Engineer: A tyrosine lies amid the nonpolar side chains of this helical site, on a PCRF domain-containing protein from Chloroflexota.

The target sequence, possibly a single domain, is: MSDLPDDLKRDIDLYQQLVQTYEALDAEIDDLLASYGGAVDQMNGSDKAKYRALFRRRDEALNEMRVMELDLIDSEDNP

The starting minibinder, 91 residues long, is: MRMLRRALERTIKALEEIKVEVRDDRELARQTREAIGYAKKALSLTRKIIRGEAKSEAVTRVQILAALLRLGIYLRTVGKMLPKYRKRNAQ

The predicted pose of the binder on its target:
Amino acid sequence: MSDLPDDLKRDIDLYQQLVQTYEALDAEIDDLLASYGGAVDQMNGSDKAKYRALFRRRDEALNEMRVMELDLIDSEDNP
Amino acid sequence: MRMLRRALERTIKALEEIKVEVRDDRELARQTREAIGYAKKALSLTRKIIRGEAKSEAVTRVQILAALLRLGIYLRTVGKMLPKYRKRNAQ
């Protein structure tokens, strides 16, 4: 633990926060869907816009995780 | 580390069986495949530590943590979808 670079400690902390953001957005999407029995086309215009915005933000968080994974997980395994 | 290796091996085996079970549900199958990918990555890194092949055990442990966090996302999603799939196919 004492040998871990400071920038890596920061990166994993940011990654954990990003996972939490994804899960919060996912939960909001689930709650909104549950209010309409899972049917997006049953949503009023305001809630449909909210659903689409949440979905976009969740997808963006996932893409950010993938970018960070290039340095955290998918860095060179073998020469 | 040996305990984590064994848990990951069991998890991958269970997920592979789920993948076969849910193959006709495109989205659930995709989520299951993603979970397997991250579990296999975590397993590969865990094996590096056990074999003494890790350049830095501390860095490798962080990589395992990241892979496990991502695996957790897919496992929770599969855990929500799988019971609904099984209800639809209980007939």

How do they meet?

Analyst: Every structure and binding effect here is a computational prediction, with no experimental measurement behind it. That tyrosine is target Tyr15. The binder's third helix runs across it, from target Leu4, Leu8 and Ile12 to the acidic Glu23, Asp26 and Asp30. The second helix adds contacts with target Glu69 and Ile73.

Engineer: Take the binder variant p.Tyr38Trp/p.Val62Ala/p.Ala66Arg. Tyr38 hydrogen-bonds to target Glu69, Val62 sits against target Leu4, Leu8 and Ile12, and Ala66 meets target Tyr15 and Ile73. What happens?

Analyst: The combination is predicted to weaken binding greatly, and no reliable bound arrangement emerges. Arginine may fit poorly in alanine's nonpolar niche, but the substitutions cannot be judged separately.

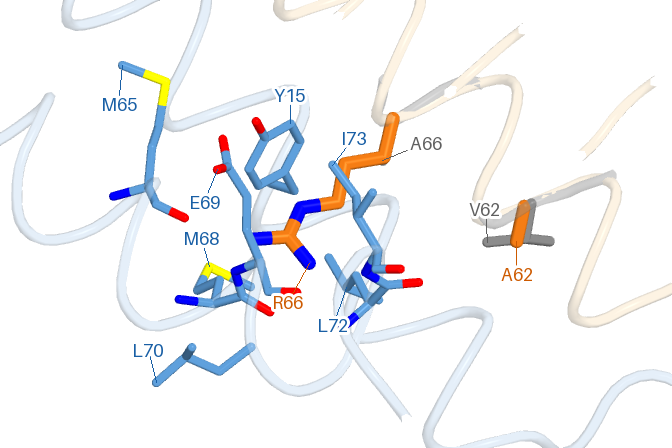
Binder p.Ala66Arg/p.Val62Ala is overlaid on the earlier pose near target Tyr15, Glu69 and Ile73, with old side chains gray, new ones orange and target residues blue. Only one of the repeated predictions is pictured each time, with dashes for its possible hydrogen bonds; only those that persist from model to model count as bonds in the text.

Engineer: What about p.Lys41Asn/p.Ala58Val/p.Arg70Pro? Lys41 touches target Ile73, and Ala58 target Leu4. Arg70 lies against target Leu62, near the like-charged Arg66, and forms a salt bridge with target Glu69.

Analyst: This is predicted to destabilize the complex severely, leaving its geometry uncertain. Proline cannot keep the bridge and may disrupt the third helix, though the other substitutions could contribute.

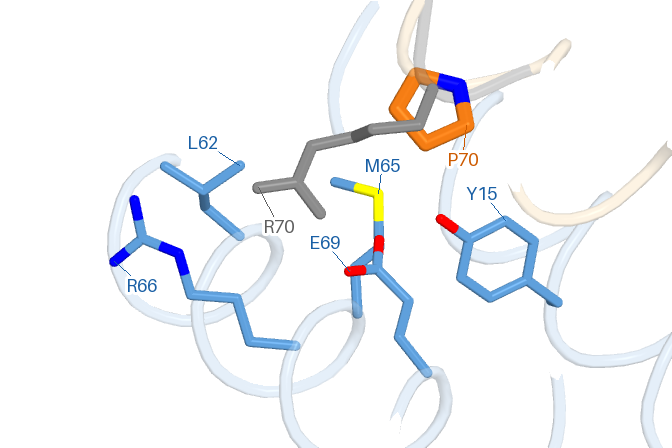
Binder p.Arg70Pro is overlaid on the earlier pose beside target Leu62, Arg66 and Glu69.

Engineer: And p.Val22Ala? This first-helix valine has no lasting target contact.

Analyst: It is predicted to be helpful, and the variant becomes the best design so far. Alanine makes no lasting contact either, but binder Arg30 no longer sits near target Arg66, so reduced repulsion is a possible reason.

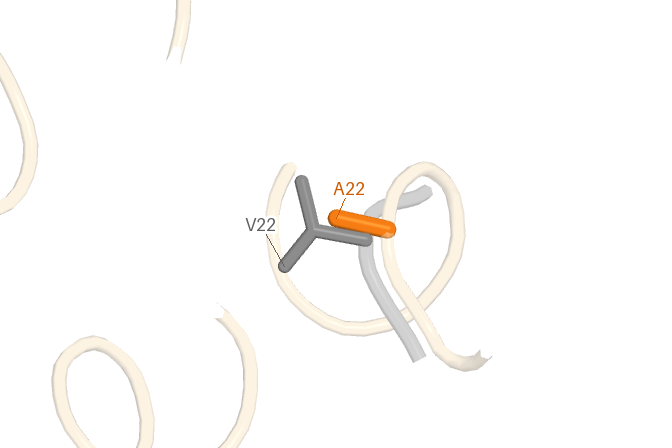
Binder p.Val22Ala appears with no target residue nearby.

Engineer: Building on that, consider p.Ser56Ile/p.Gln63Tyr/p.Ala67Val. Ser56, in a loop, has no steady target partner. Gln63 grazes target Leu72, Ile73, Ser75 and Glu76, while Ala67 brushes target Ile73.

Analyst: Together they are predicted to be very harmful, and the binder's placement becomes unreliable. Larger side chains might crowd the interface edge, but no single cause is isolated.

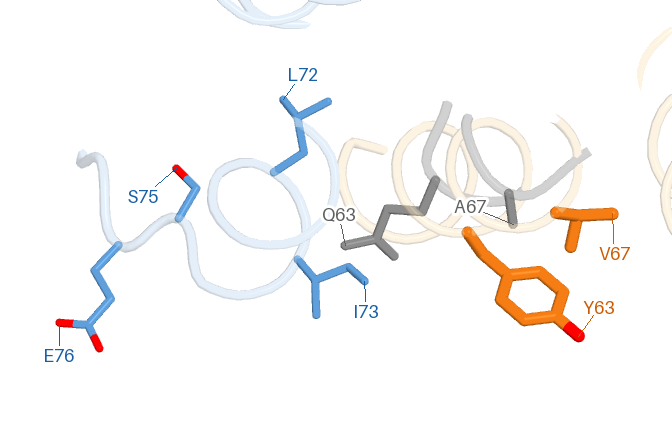
Binder p.Gln63Tyr/p.Ala67Val is shown with target Leu72, Ile73, Ser75 and Glu76.

Engineer: What does p.Val62Arg do, where valine rests against target Leu4, Leu8 and Ile12?

Analyst: It is predicted to weaken binding sharply, with no trustworthy contacts to describe. A long, charged side chain probably suits that hydrophobic patch poorly.

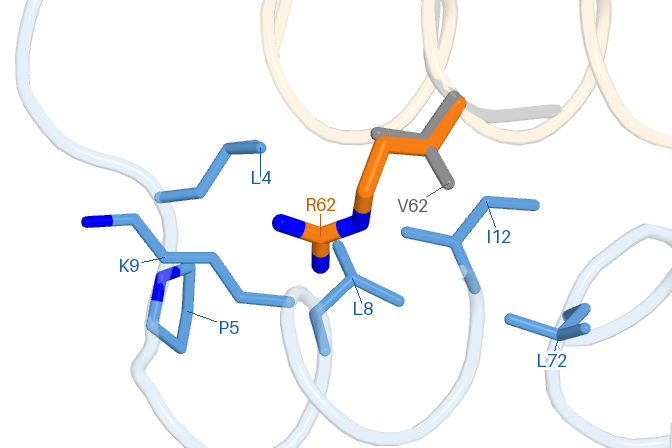
Binder p.Val62Arg is overlaid on the earlier pose near target Leu4, Leu8 and Ile12.

Engineer: How about p.Val62Met/p.Ala67Asn/p.Ile73Leu? Val62 covers that same patch, Ala67 skims target Ile73, and the binder's own Ile73 nestles against target Val19, Tyr22 and Met65.

Analyst: The set is predicted to destabilize the complex greatly, and no dependable pose results. Methionine and leucine remain nonpolar, so shape may matter, although the polar asparagine could also be responsible.

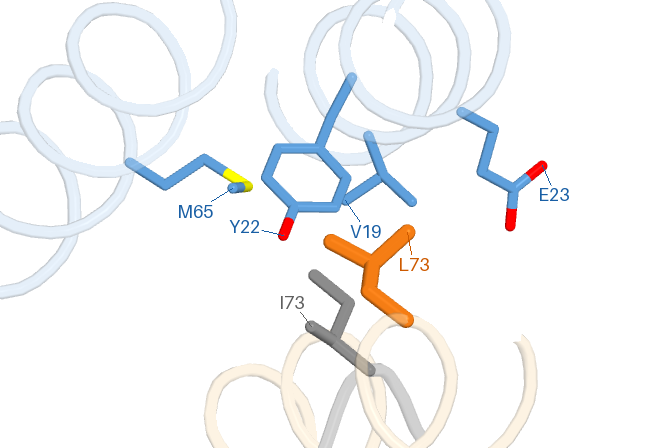
Binder p.Ile73Leu is shown with target Val19, Tyr22, Glu23 and Met65.

Engineer: Consider p.Leu45Lys/p.Val62Ala/p.Leu69Gln. Second-helix Leu45 has no regular target contact, Val62 meets its patch, and Leu69 lies against target Tyr15 and Gln16.

Analyst: These are predicted to be very harmful, with the interface left undefined. Glutamine may cover the target tyrosine poorly, or lysine may disturb the binder's fold; this variant cannot apportion blame.

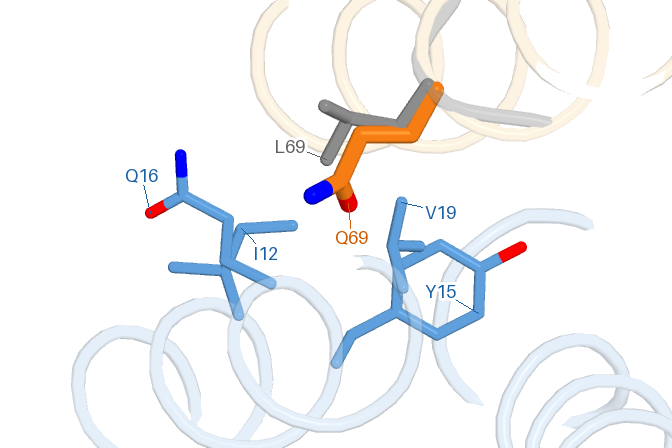
Binder p.Leu69Gln is overlaid on the earlier pose near target Ile12, Tyr15, Gln16 and Val19.

Engineer: What of p.Arg70His alone, replacing the arginine that touches target Leu62 and pairs with target Glu69?

Analyst: Histidine is predicted to weaken binding greatly and gives no convincing pose. Being shorter and mostly uncharged, it probably cannot sustain the salt bridge.

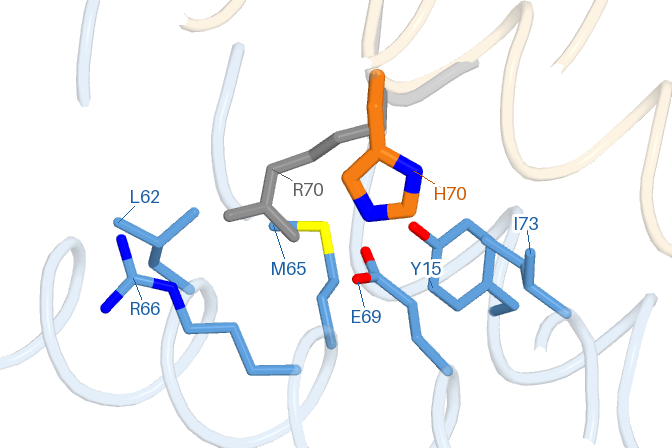
Binder p.Arg70His is overlaid on the earlier pose beside target Leu62, Arg66 and Glu69.

Engineer: And p.Glu53Arg, reversing a loop charge that has no steady target partner?

Analyst: The reversal is predicted to be harmless, with no clear gain, so it is not kept. Arginine finds no steady partner either. Binder Lys55 now touches target Asp77, apparently to little effect.

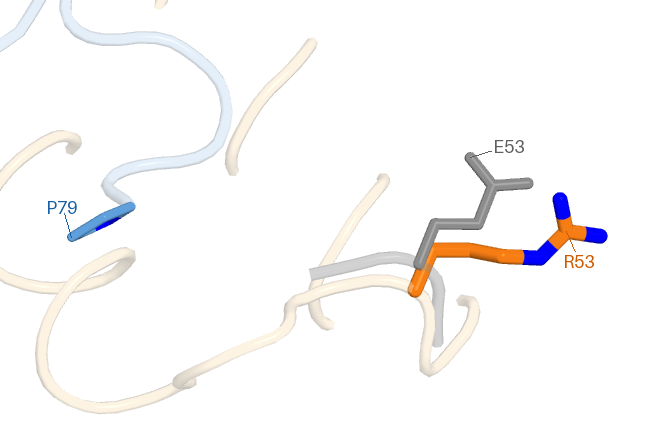
Binder p.Glu53Arg is shown with target Pro79.

Engineer: How does p.Arg51Ile fare? This second-helix arginine makes no persistent target contact.

Analyst: It is predicted to leave binding about the same and is not carried forward. Isoleucine also stays out of the interface, which probably explains the tolerance.

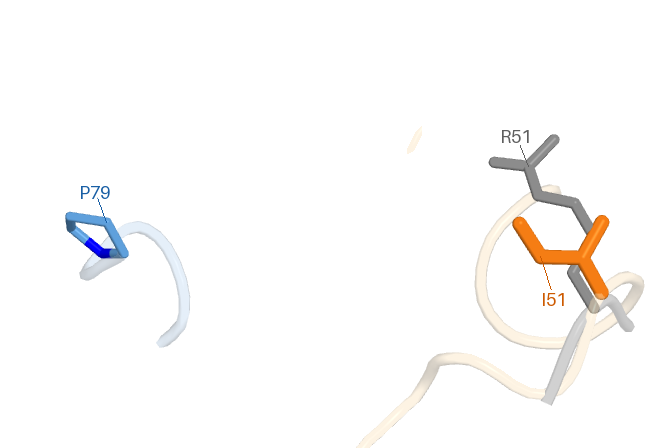
Binder p.Arg51Ile is shown with target Pro79.

Engineer: What about p.Leu69Ile, where leucine contacts target Tyr15 and Gln16?

Analyst: That is predicted to destabilize the complex severely, leaving no credible placement. Hydrophobicity alone seems insufficient here: isoleucine branches closer to the backbone and may not reproduce leucine's fit.

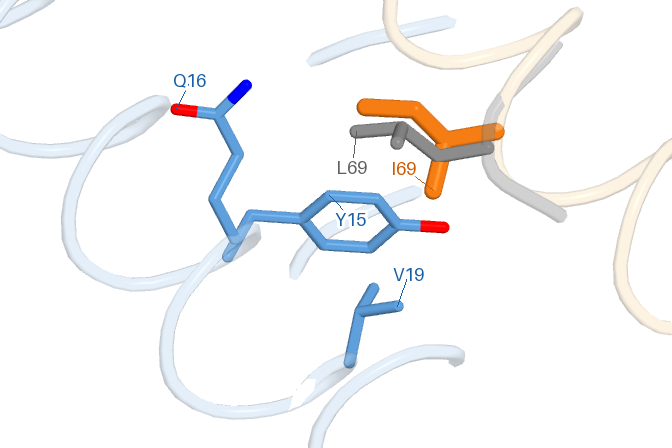
Binder p.Leu69Ile is shown with target Tyr15, Gln16 and Val19.

Engineer: And p.Arg70Leu, at the arginine contacting target Leu62 and Glu69?

Analyst: Leucine is predicted to be very harmful, and its contacts cannot be assigned reliably. It offers nonpolar surface without a positive charge, again suggesting that pairing with target Glu69 matters.

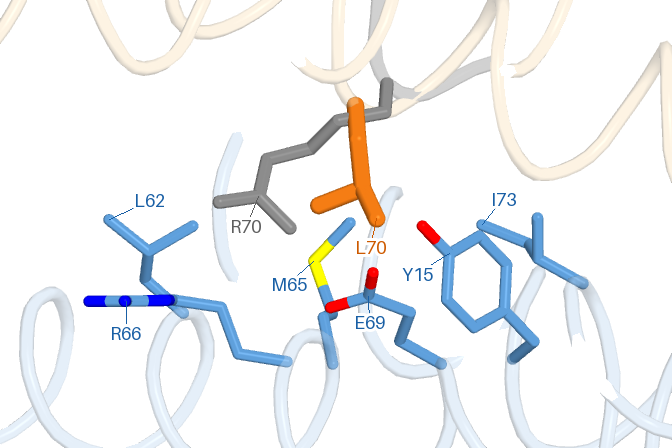
Binder p.Arg70Leu is shown with target Leu62, Met65, Arg66 and Glu69.

Engineer: Consider p.Ala7Ser/p.Glu53Leu/p.Ala66Val. First-helix Ala7 and loop residue Glu53 lack steady target contacts, while Ala66 touches target Tyr15 and Ile73.

Analyst: This variant is predicted to strengthen binding greatly and becomes the best design so far. Ser7 and Leu53 stay off the interface, and Val66 keeps alanine's partners. Binder Leu65 loses contact with target Ile12, as does binder Leu69 with target Gln16. Valine may fill its niche more fully, but it cannot be credited alone.

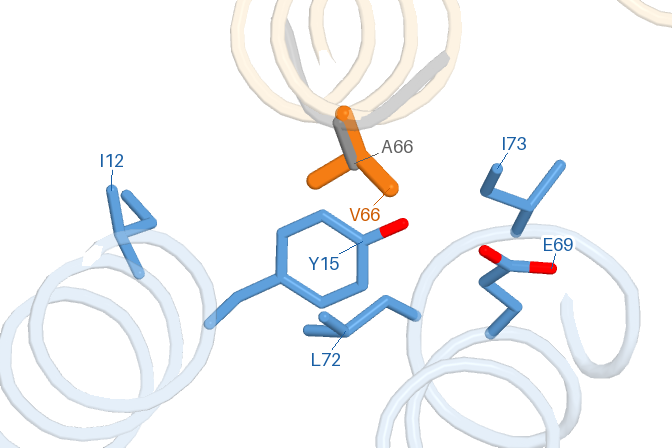
Binder p.Ala66Val is shown with target Ile12, Tyr15, Glu69, Leu72 and Ile73.

Engineer: On that background, what does p.Tyr74Asp do? This third-helix tyrosine has no lasting target contact.

Analyst: It is predicted to stabilize the complex and joins the best design so far. Aspartate makes no lasting contact either, so the contacts do not explain the gain.

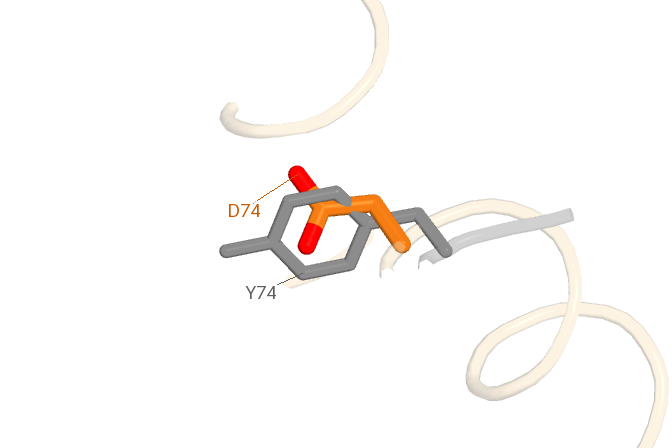
Binder p.Tyr74Asp appears with no target residue nearby.

Engineer: How about p.Leu45Tyr/p.Arg70Tyr/p.Ile73Met? Leu45 is off the interface, Arg70 contacts target Leu62 and bridges to target Glu69, and binder Ile73 meets target Val19, Tyr22 and Met65.

Analyst: They are predicted to weaken binding sharply. The binder adopts a different pose, in which none of the new residues holds a steady target contact. Losing the bridge and nonpolar fit together is a plausible cause.

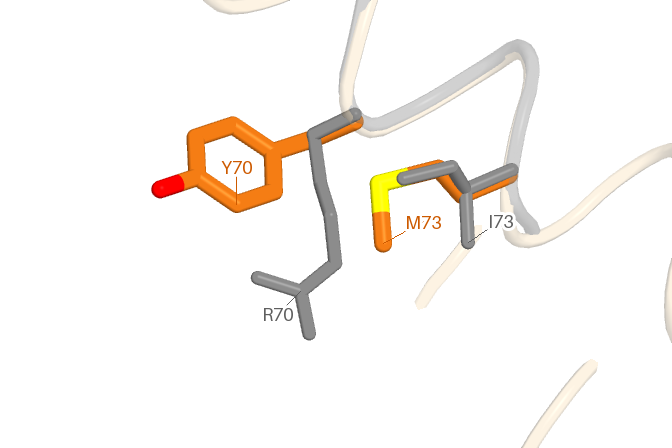
Binder p.Arg70Tyr/p.Ile73Met appears with the old binder overlaid on the new pose and no target residue nearby.

Engineer: What does p.Val62Ala do by itself, where valine touches target Leu4, Leu8 and Ile12?

Analyst: It is predicted to be harmless, though valine is retained. Alanine reaches only target Leu4, which seems sufficient here. That casts suspicion on its companions in the earlier combinations, although those had different backgrounds.

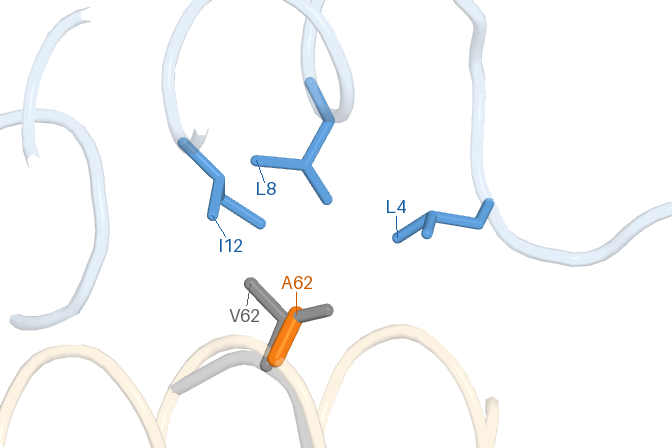
Binder p.Val62Ala is shown with target Leu4, Leu8 and Ile12.

Engineer: And p.Val62Ser, replacing the same valine on the same patch?

Analyst: Serine is predicted to destabilize the complex greatly. The binder shifts, and serine keeps no steady target contact. Since the similarly small alanine is tolerated, the likely problem is a polar hydroxyl facing nonpolar side chains.

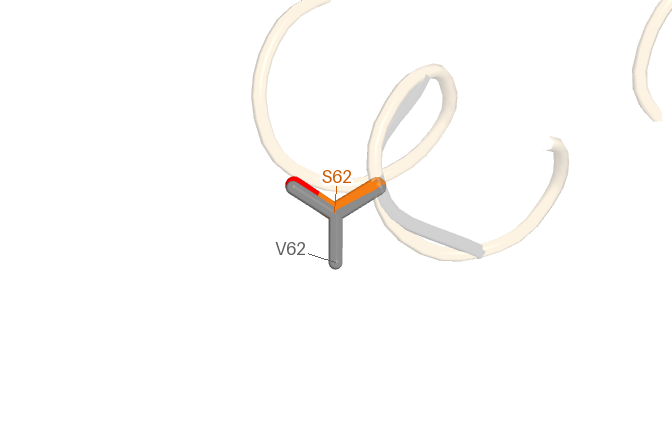
Binder p.Val62Ser appears with the old binder overlaid on the new pose and no target residue nearby.

Engineer: Which design comes out best overall?

Analyst: The one carrying p.Ala7Ser/p.Val22Ala/p.Glu53Leu/p.Ala66Val/p.Tyr74Asp. Together these are predicted to strengthen binding greatly over the start, with a confidently modelled interface.

Its sequence is: MRMLRRSLERTIKALEEIKVEARDDRELARQTREAIGYAKKALSLTRKIIRGLAKSEAVTRVQILVALLRLGIDLRTVGKMLPKYRKRNAQ

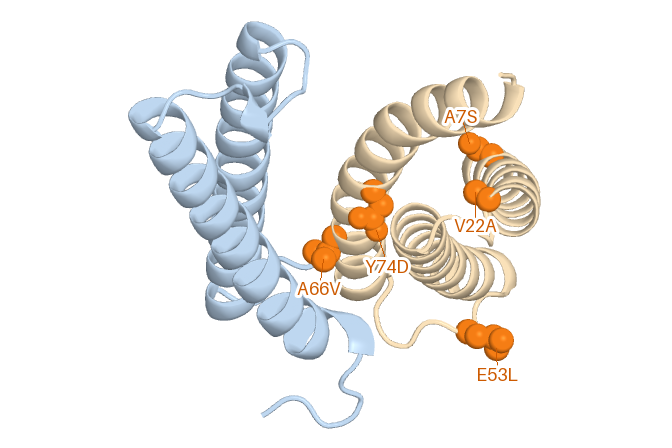
The final complex shows the target in pale blue, the binder in pale orange and side chains differing from the start as orange spheres.

Engineer: What does this target want from a binder?

Analyst: The predictions favor a closely fitted nonpolar face on the binder's third helix. Position 62 suits valine or alanine, facing target Leu4, Leu8 and Ile12. Val66 meets target Tyr15 and Ile73, Leu69 also covers that tyrosine, and binder Ile73 meets target Val19, Tyr22 and Met65. The preferences at binder positions 66 and 73 rest only on combined substitutions.

Beside that face, they favor Arg70 paired with target Glu69. The modelled interface also has salt bridges from binder Lys41 to target Asp74, Arg76 to target Glu23, and Lys80 to target Asp26 and Asp30. Binder Tyr38 hydrogen-bonds to target Glu69, and Gln63 to the backbone of target Leu72. None of these additional positions is varied alone.

The predictions argue against arginine or serine at binder position 62, isoleucine at 69, and giving up Arg70. They leave more freedom outside the interface, where binder Ala22 and Asp74 are favored without any steady target contact.